# Nanobody variants against a Gimesia DUF4258 domain-containing protein

Target sequence: MPTTHTAEKRVRRAEEYRTRFQTKRDPEALNWILKNRLHSGMSRNSVEKEIGEEGEFQEASKWLKATGGTFRTSDDAYRWGPDESGRSVYLIFRDDVLVNFDPKDFDLD

Starting nanobody, numbered sequentially like the target: QVQLVESGGGLVQAGDSLTLSCAASGRTFSKYAMGWFRQHPGKEREFVASINRSGGTTYYADSVKGRFTISRDDVKNMVYLQMNSLKPEDTAVYYCAATKNGFPLLAPEIVDYWGQGTQVTVSS

Backbone model:
Amino acid sequence: MPTTHTAEKRVRRAEEYRTRFQTKRDPEALNWILKNRLHSGMSRNSVEKEIGEEGEFQEASKWLKATGGTFRTSDDAYRWGPDESGRSVYLIFRDDVLVNFDPKDFDLD
Amino acid sequence: QVQLVESGGGLVQAGDSLTLSCAASGRTFSKYAMGWFRQHPGKEREFVASINRSGGTTYYADSVKGRFTISRDDVKNMVYLQMNSLKPEDTAVYYCAATKNGFPLLAPEIVDYWGQGTQVTVSS
Repeated sequence: MPTTHTAEKRVRRAEEYRTRFQTKRDPEALNWILKNRLHSGMSRNSVEKEIGEEGEFQEASKWLKATGGTFRTSDDAYRWGPDESGRSVYLIFRDDVLVNFDPKDFDLD
Repeated sequence: QVQLVESGGGLVQAGDSLTLSCAASGRTFSKYAMGWFRQHPGKEREFVASINRSGGTTYYADSVKGRFTISRDDVKNMVYLQMNSLKPEDTAVYYCAATKNGFPLLAPEIVDYWGQGTQVTVSS
């Protein structure tokens, strides 16, 4: 098990970053949550809980069709953002479960 | 902040192979998902291929799957598109693209930086 101190620091940081994204649309905060709190297999409700707000449904059938079957046209895309820098993040769900998610795509260090 | 320069385009015959290269400026290349889009005359830019930041996951349009391969070299700050079995319908201007968004780079709307484009012409 990780140490209790390390686990407690991560919980407090997640709460701080949720608040920063919610109130200030902080790009660093959103990226931290995506990198450290999400994984493929999470339900959409769990993803929204971790980010601290619901995503906006996106009509992404053209994008999904273009992927050659990696994503299905029946998959749903949800957008969070724009953040303070004007950028948005799109997450893809299949049957309400996050799919093909790689947290390394959010490591900006 | 990031400049992308494509090279390797040209005139080839159907069935030929061609490798496109994209040189990225800047020391933060490893922070971007990278991709290739193409534009036929009078049409919107369409997705061709992309590779995630780590290089572990690649995506391809149906029309190129099995023929094209995207790869990246984070030491040289290069992205490559190996195009095999070229067809006349592959004729287009090809653009290198980069994004910091952690979404698979599948659509022009999420691109942060574009290259200037390189022409590929495939004659029958």

All structures here were modeled, so every effect on binding is a prediction rather than a measurement.

## CDR2 and the target's strand edge

Following R53F/G102I, the complex showed greatly improved predicted binding, and this variant became the working design. In CDR3, G102 had only grazed the target. I102 nestled against target R87, V89, F106 and L108 and paired its backbone with S88 and Y90, plausibly anchoring the loop along the strand edge. In CDR2, F53 traded arginine's hydrogen bonds to target K104, D105 and D107 for contact with L108. The two contributions were not separated.

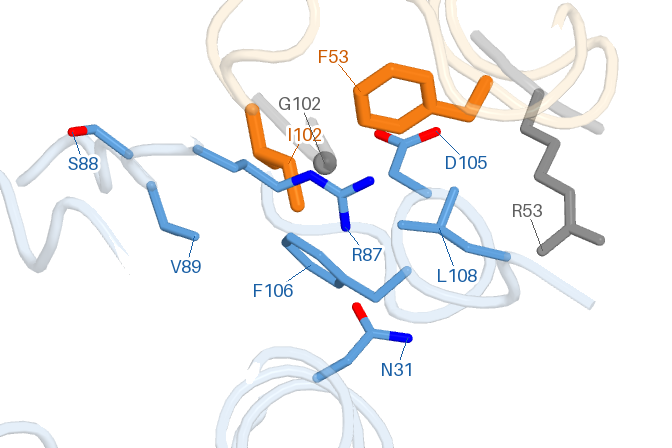
G102I and R53F near target R87, V89, F106 and L108, with old side chains gray, new ones orange and target residues blue. Each close-up shows one of several predicted models, with close polar atoms joined by dashes; some don't hold up in repeat predictions, and the text doesn't count them.

For S54Y/G56A/N101L, the predicted effect on binding was strongly unfavorable. No reliable bound arrangement emerged, so the new contacts could not be read. Previously, S54 in CDR2 and N101 in CDR3 had hydrogen-bonded to the backbone of target D107 and S88, respectively, while G56 had no consistent partner. Leucine's side chain cannot form such a bond.

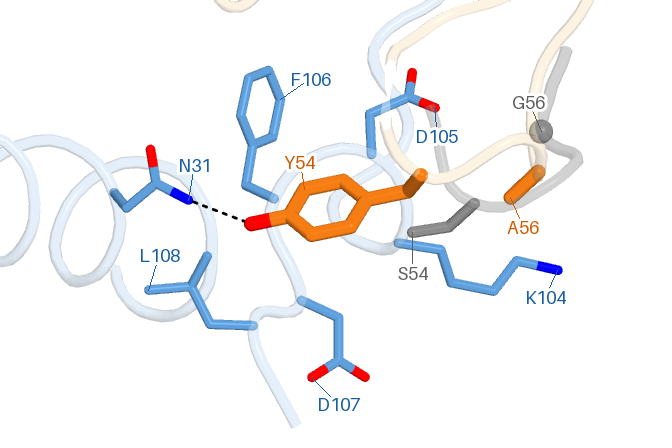
S54Y and G56A beside target K104, D105 and D107.

N52Q/K100R/N101V lowered predicted affinity. In CDR2, the longer Q52 lost asparagine's hydrogen bond to target D105. In CDR3, R100 kept lysine's bond to the target's S85 backbone, while V101 still lay against S88 and Y90 but no longer bonded to S88. The missing polar contacts may explain the loss.

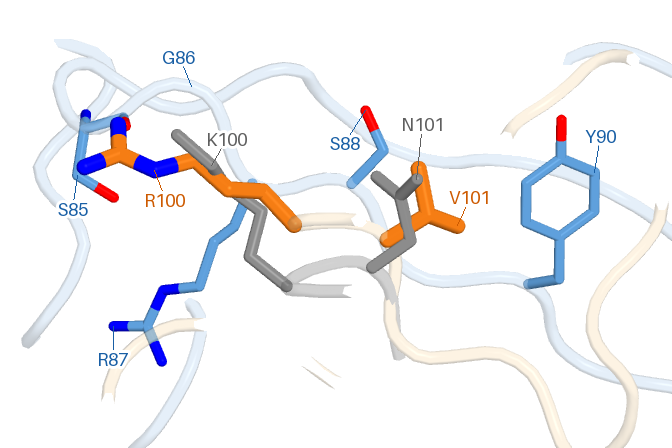
N101V and K100R beside target S85, R87, S88 and Y90.

I judged T57S/N101G a loser for predicted binding. S57 in CDR2 gained a hydrogen bond to target D105, which threonine had only brushed. G101, however, gave up the bond to target S88 and most contact with S88 and Y90. Binder F103 and P104 also left target W63 and F71, suggesting that asparagine helped position the loop.

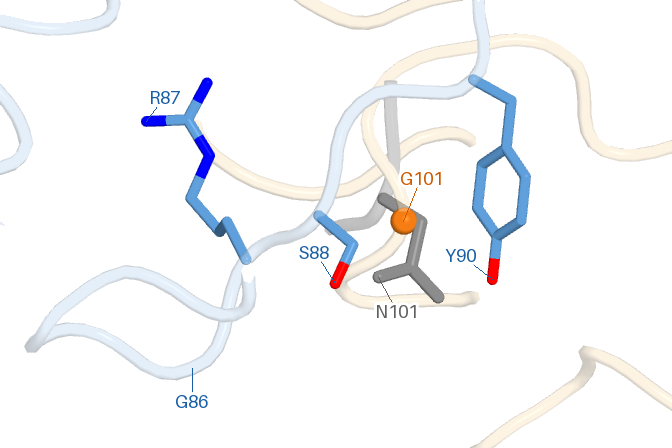
N101G beside target S88 and Y90.

## The surface around target T70 and F71

With G56R/Y59L/F103A, recognition of the target was expected to improve, and this became the working design. In CDR2, R56 reached target K104 despite their like charges, and L59 kept tyrosine's contact with T70 but not F71. In CDR3, A103 retained only Y90 of phenylalanine's target partners W63, Y90 and I92. Binder P104 gained target I92 and binder F53 gained D105. The smaller residues may have let the loops settle, though the contacts offered no clear explanation.

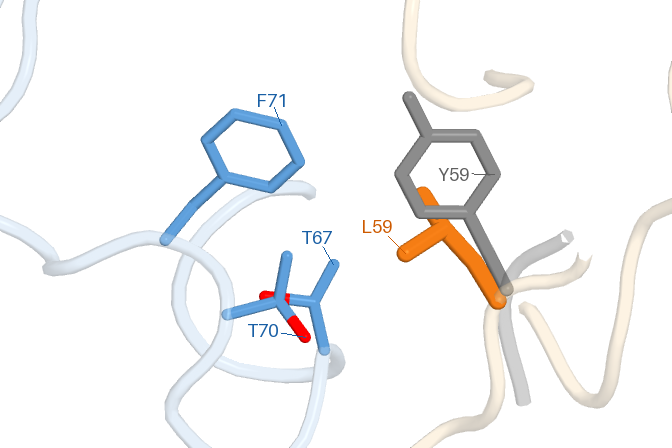
Y59L beside target T67, T70 and F71.

R56K/P104G left predicted affinity far below the working design's. K56 lost arginine's contact with target K104 and only skimmed D107. In CDR3, P104 had rested against target F71 and I92, whereas G104 merely brushed Y90. Glycine removes both a nonpolar ring and a backbone restraint, which may be why binder F53 and L59 also lost contacts.

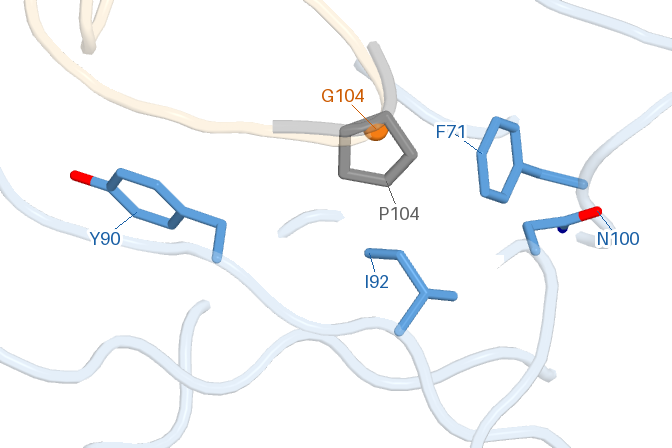
P104G near target F71, Y90 and I92.

After L59H/N101F, modeled binding was severely impaired. H59 exchanged contact with target T70 for a hydrogen bond to D105, and F101 lay against target S88 and Y90 without asparagine's bond. The binder shifted: its R56 gained a salt bridge to target D107, but its N52 lost target D105 and its L105 lost W63. The new polar contacts apparently did not compensate.

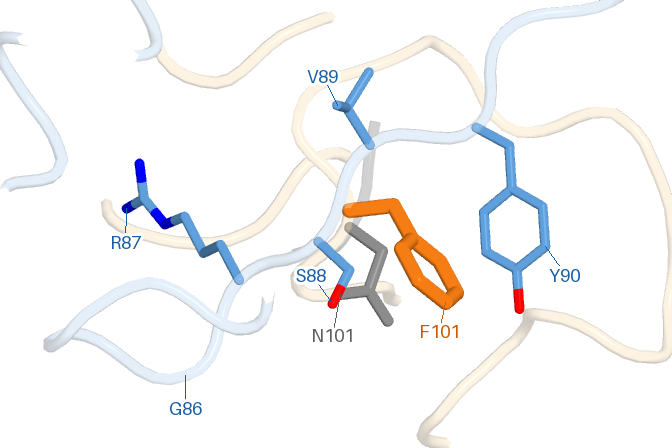
N101F beside target R87, S88 and Y90.

The computed effect of A103Y/P104I/E109F, all in CDR3, was strongly unfavorable. Y103 met target F101 and F106 instead of Y90, and I104 kept F71 but lost I92. F109 touched target W63 without glutamate's hydrogen bond. The binder moved and its I102 lost backbone pairing with target Y90, suggesting that the bulkier loop no longer fitted the strand edge.

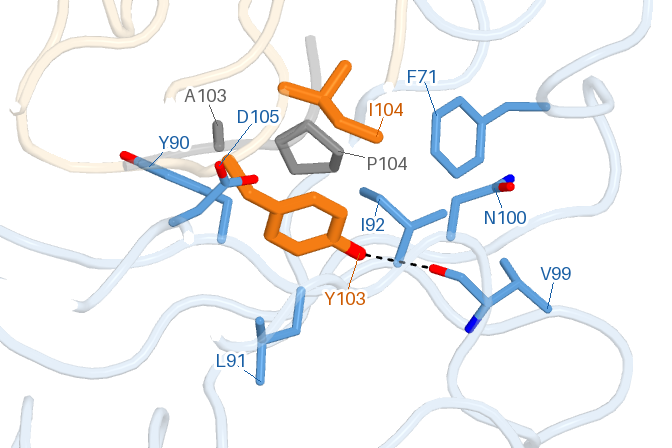
A103Y and P104I near target F71, Y90 and I92.

## CDR3 along target R87 and Y90

F53K/K100F/A107F raised predicted affinity and was carried forward as the working design. K53 moved from phenylalanine's partner, target D105, to hydrogen-bond with D107 in an acidic stretch suited to lysine. In CDR3, F100 lay against target R87 rather than G86, and aromatic rings generally pair well with arginine. F107 extended alanine's contact with target W63 to include Q58 and Y90. Any of the three could have contributed.

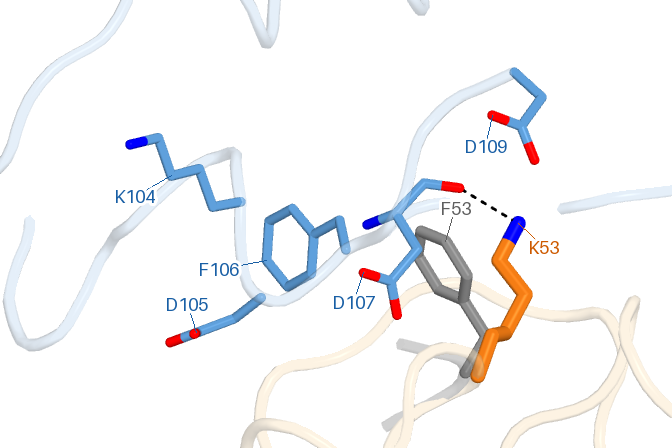
F53K beside target D105, D107 and D109.

I rated F100Y/N101Y a heavy loser for predicted binding. The model could not place this binder dependably, leaving the tyrosines' contacts unknown. They replaced the ring against target R87 and the amide bonded to S88. The result matched earlier losses on replacing binder N101, without isolating that mutation.

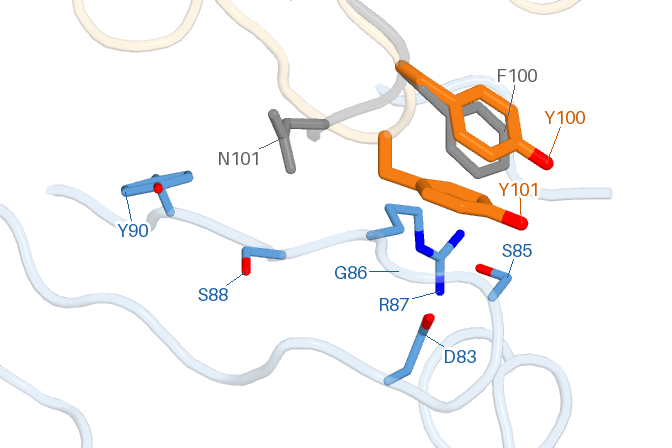
N101Y and F100Y laid onto the earlier design's pose near target R87, S88 and Y90.

With E109K/I110G in CDR3, recognition was predicted to deteriorate sharply. K109 lost glutamate's hydrogen bond to target W63, as expected of a side chain that cannot accept one from the indole. G110 gave up most of isoleucine's contact with target Y90. Binder P104 and L105 lost contacts too, so this end of the loop may have supported its middle.

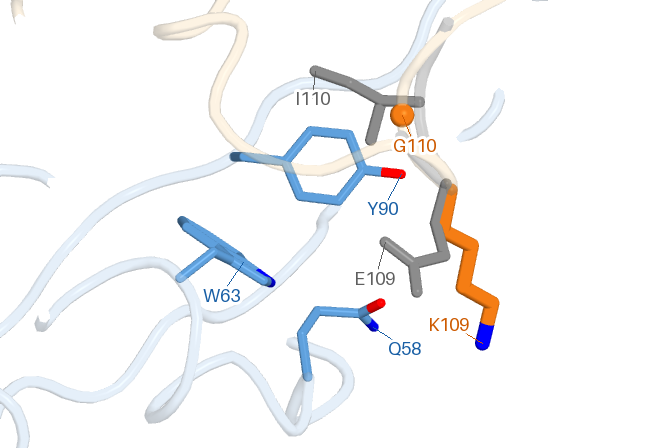
E109K and I110G near target Q58, W63 and Y90.

N52S/F100K/I102S greatly diminished predicted affinity. S52 lost asparagine's hydrogen bonds to target D105 and D107, and K100 only grazed R87. S102 kept the backbone pairing and still met target V89 and F106, but lost R87. The framework salt bridge from binder E44 to target K62 also disappeared. Strand pairing alone seemed insufficient without the surrounding side-chain contacts.

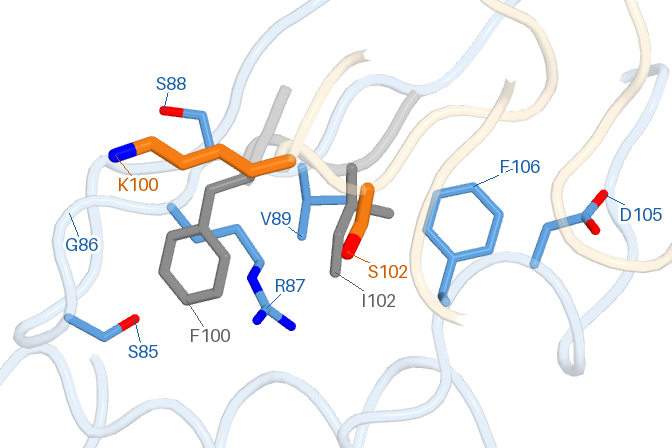
I102S and F100K near target R87, S88, V89 and F106.

Following A103G/I110L, modeled binding was essentially unchanged, and the working design was kept. G103 had little of alanine's contact with target Y90, while L110 preserved isoleucine's. Binder L105 lost target W63, L64 and T67, but binder L106 picked up W63 and F71, and binder F107 gained L64. Neighboring hydrophobic residues appeared to cover for one another.

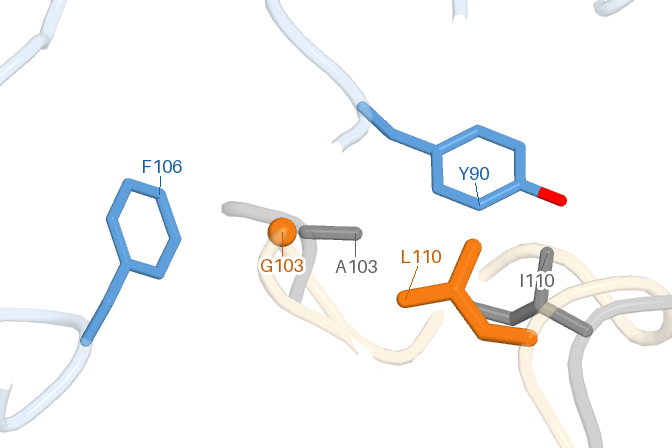
A103G and I110L near target Y90 and F106.

## The target's W63 helix and its surroundings

For L105P/F107M/P108V in CDR3, the predicted effect was unfavorable. P105 gained a backbone hydrogen bond to target W63 and contact with F71, but lost leucine's contact with L64. M107 kept only W63 of the ring's partners, and V108 lost proline's contact with W63. Binder E109 also lost its bond there. Thinner coverage around this helix probably outweighed the gains.

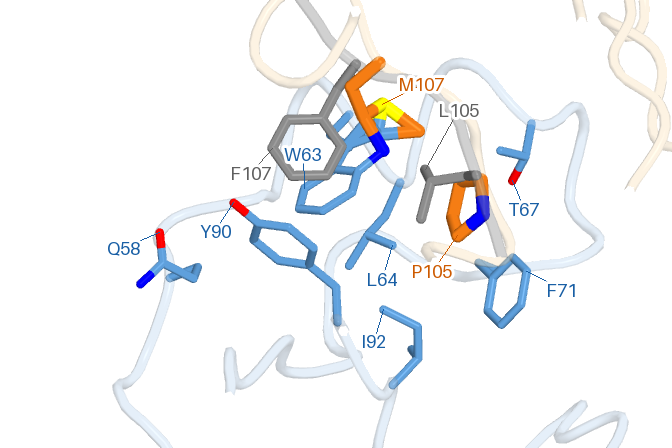
L105P and F107M near target W63, L64, F71 and Y90.

L105F/E109L reduced predicted affinity. F105 kept target W63, L64 and T67 but exchanged I92 for F71. L109 could not hydrogen-bond to target W63 and only skimmed Q58. Either the altered hydrophobic fit or the missing bond could have been responsible.

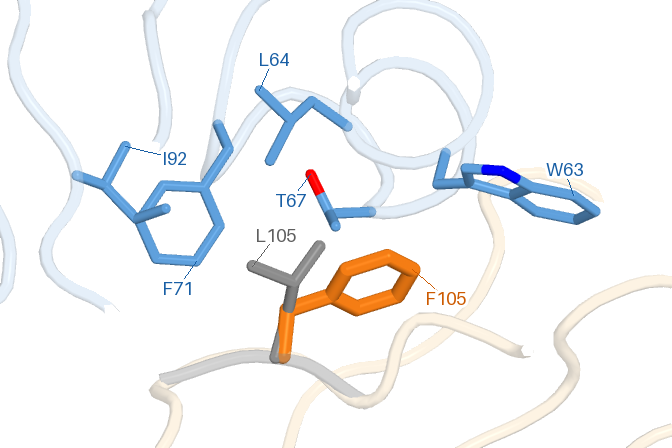
L105F among target W63, L64, T67, F71 and I92.

I counted S54Y/A103L/F107I a clear loser, with a large drop in predicted binding. Y54 lay against target D105 and D107 and bonded to the D107 backbone, but serine's bonding pattern was lost, as was binder K53's bond to that backbone. L103 reached only target Y90, as alanine had, and I107 lost Q58 and Y90. Crowding in CDR2 and loss of the CDR3 ring were both plausible causes.

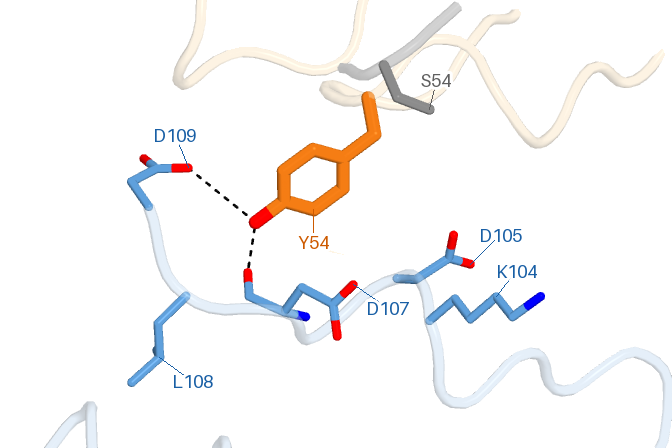
S54Y beside target D105 and D107.

With F100L/A103G/L105V, recognition was expected to worsen. L100 scarcely reached target R87, G103 scarcely reached Y90, and the shorter V105 lost L64 and I92 while gaining F71. Because A103G had been tolerated alongside I110L, the other two mutations seemed likelier causes.

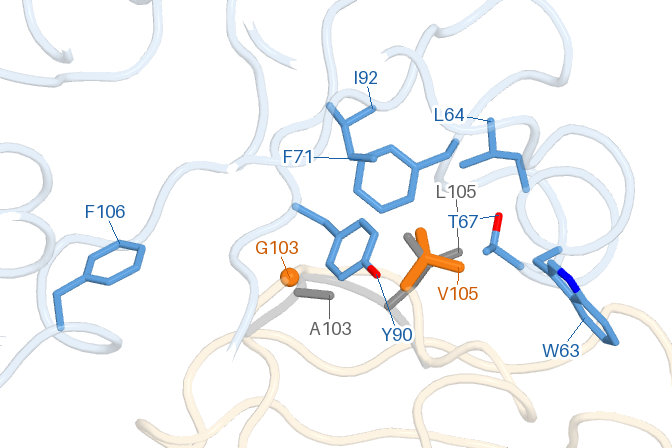
L105V and A103G near target W63, L64, Y90 and I92.

I102L/L105A put predicted affinity below the working design's. L102 kept all of isoleucine's target partners and its backbone pairing. A105 retained only target W63, losing L64, T67 and I92, and binder E109 lost its bond to W63. The contacts pointed toward the shortened side chain at 105, although it was not tested alone.

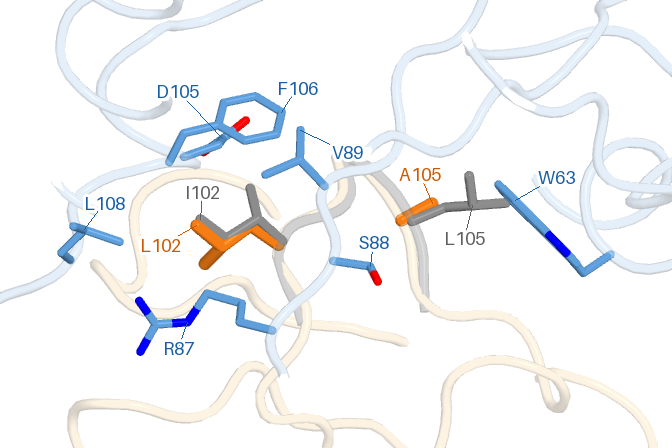
I102L and L105A near target W63, R87, V89 and F106.

After L59F/P104S, modeled binding was greatly impaired. F59 added target F71 and N100 to leucine's contact with T70. S104, however, lost proline's close fit with target F71, I92 and F106, and binder L105 lost I92. As in the other variants at 104, removing proline may have loosened the loop.

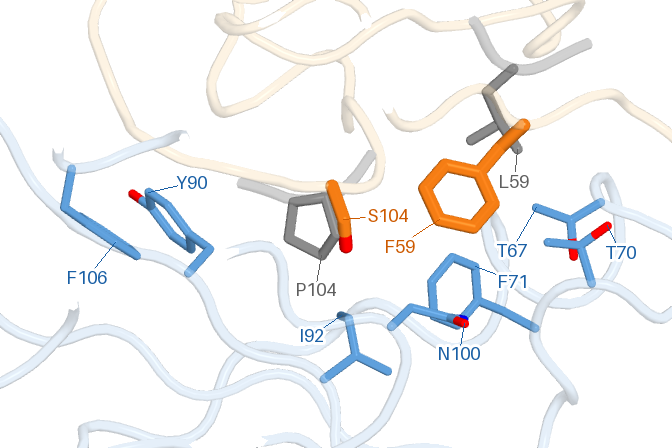
P104S and L59F near target T70, F71, I92 and F106.

## The whole interface

The best design was the working design established by F53K/K100F/A107F. Relative to the start, it carried R53K/G56R/Y59L/K100F/G102I/F103A/A107F. Its predicted binding was far better, and its interface was modeled with confidence.

Its sequence: QVQLVESGGGLVQAGDSLTLSCAASGRTFSKYAMGWFRQHPGKEREFVASINKSGRTTLYADSVKGRFTISRDDVKNMVYLQMNSLKPEDTAVYYCAATFNIAPLLFPEIVDYWGQGTQVTVSS

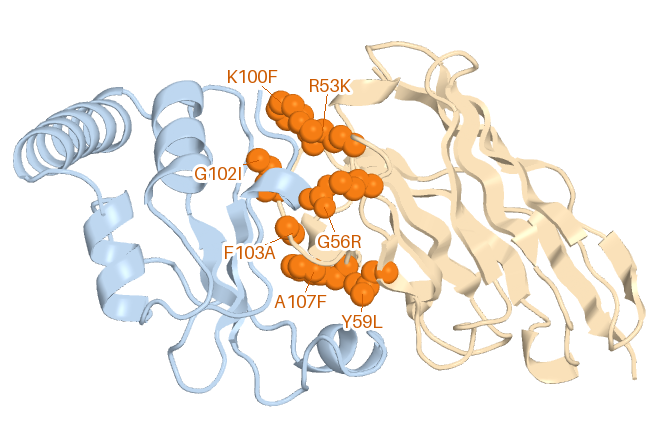
The final complex, with the target pale blue, the binder pale orange and side chains that differ from the start as orange spheres.

The predictions favored a CDR3 that paired with the target's strand edge and covered the adjoining hydrophobic surface. At the edge, they favored binder F100 against target R87, binder N101 bonded to the S88 backbone, and a branched hydrophobic residue at binder 102 beside V89 and F106. On the hydrophobic surface, they favored a small residue at 103, proline at 104, leucine at 105 and an aromatic ring at 107. Binder E109 supplied a hydrogen-bond acceptor for target W63, and either isoleucine or leucine at 110 covered target Y90.

In CDR2, the models favored polar residues facing the target's acidic tail: binder N52, K53, S54 and T57 bonded around target D105 and D107, and binder R56 formed a salt bridge with D102. Binder L59 covered target T70, and framework E44 paired with target K62.

The predictions argued against replacing binder N101, P104, L105 or E109, against tyrosine at 54 and against enlarging 103 again. Every variant with such a mutation fared worse, though each also carried other changes, so these preferences remained inferences.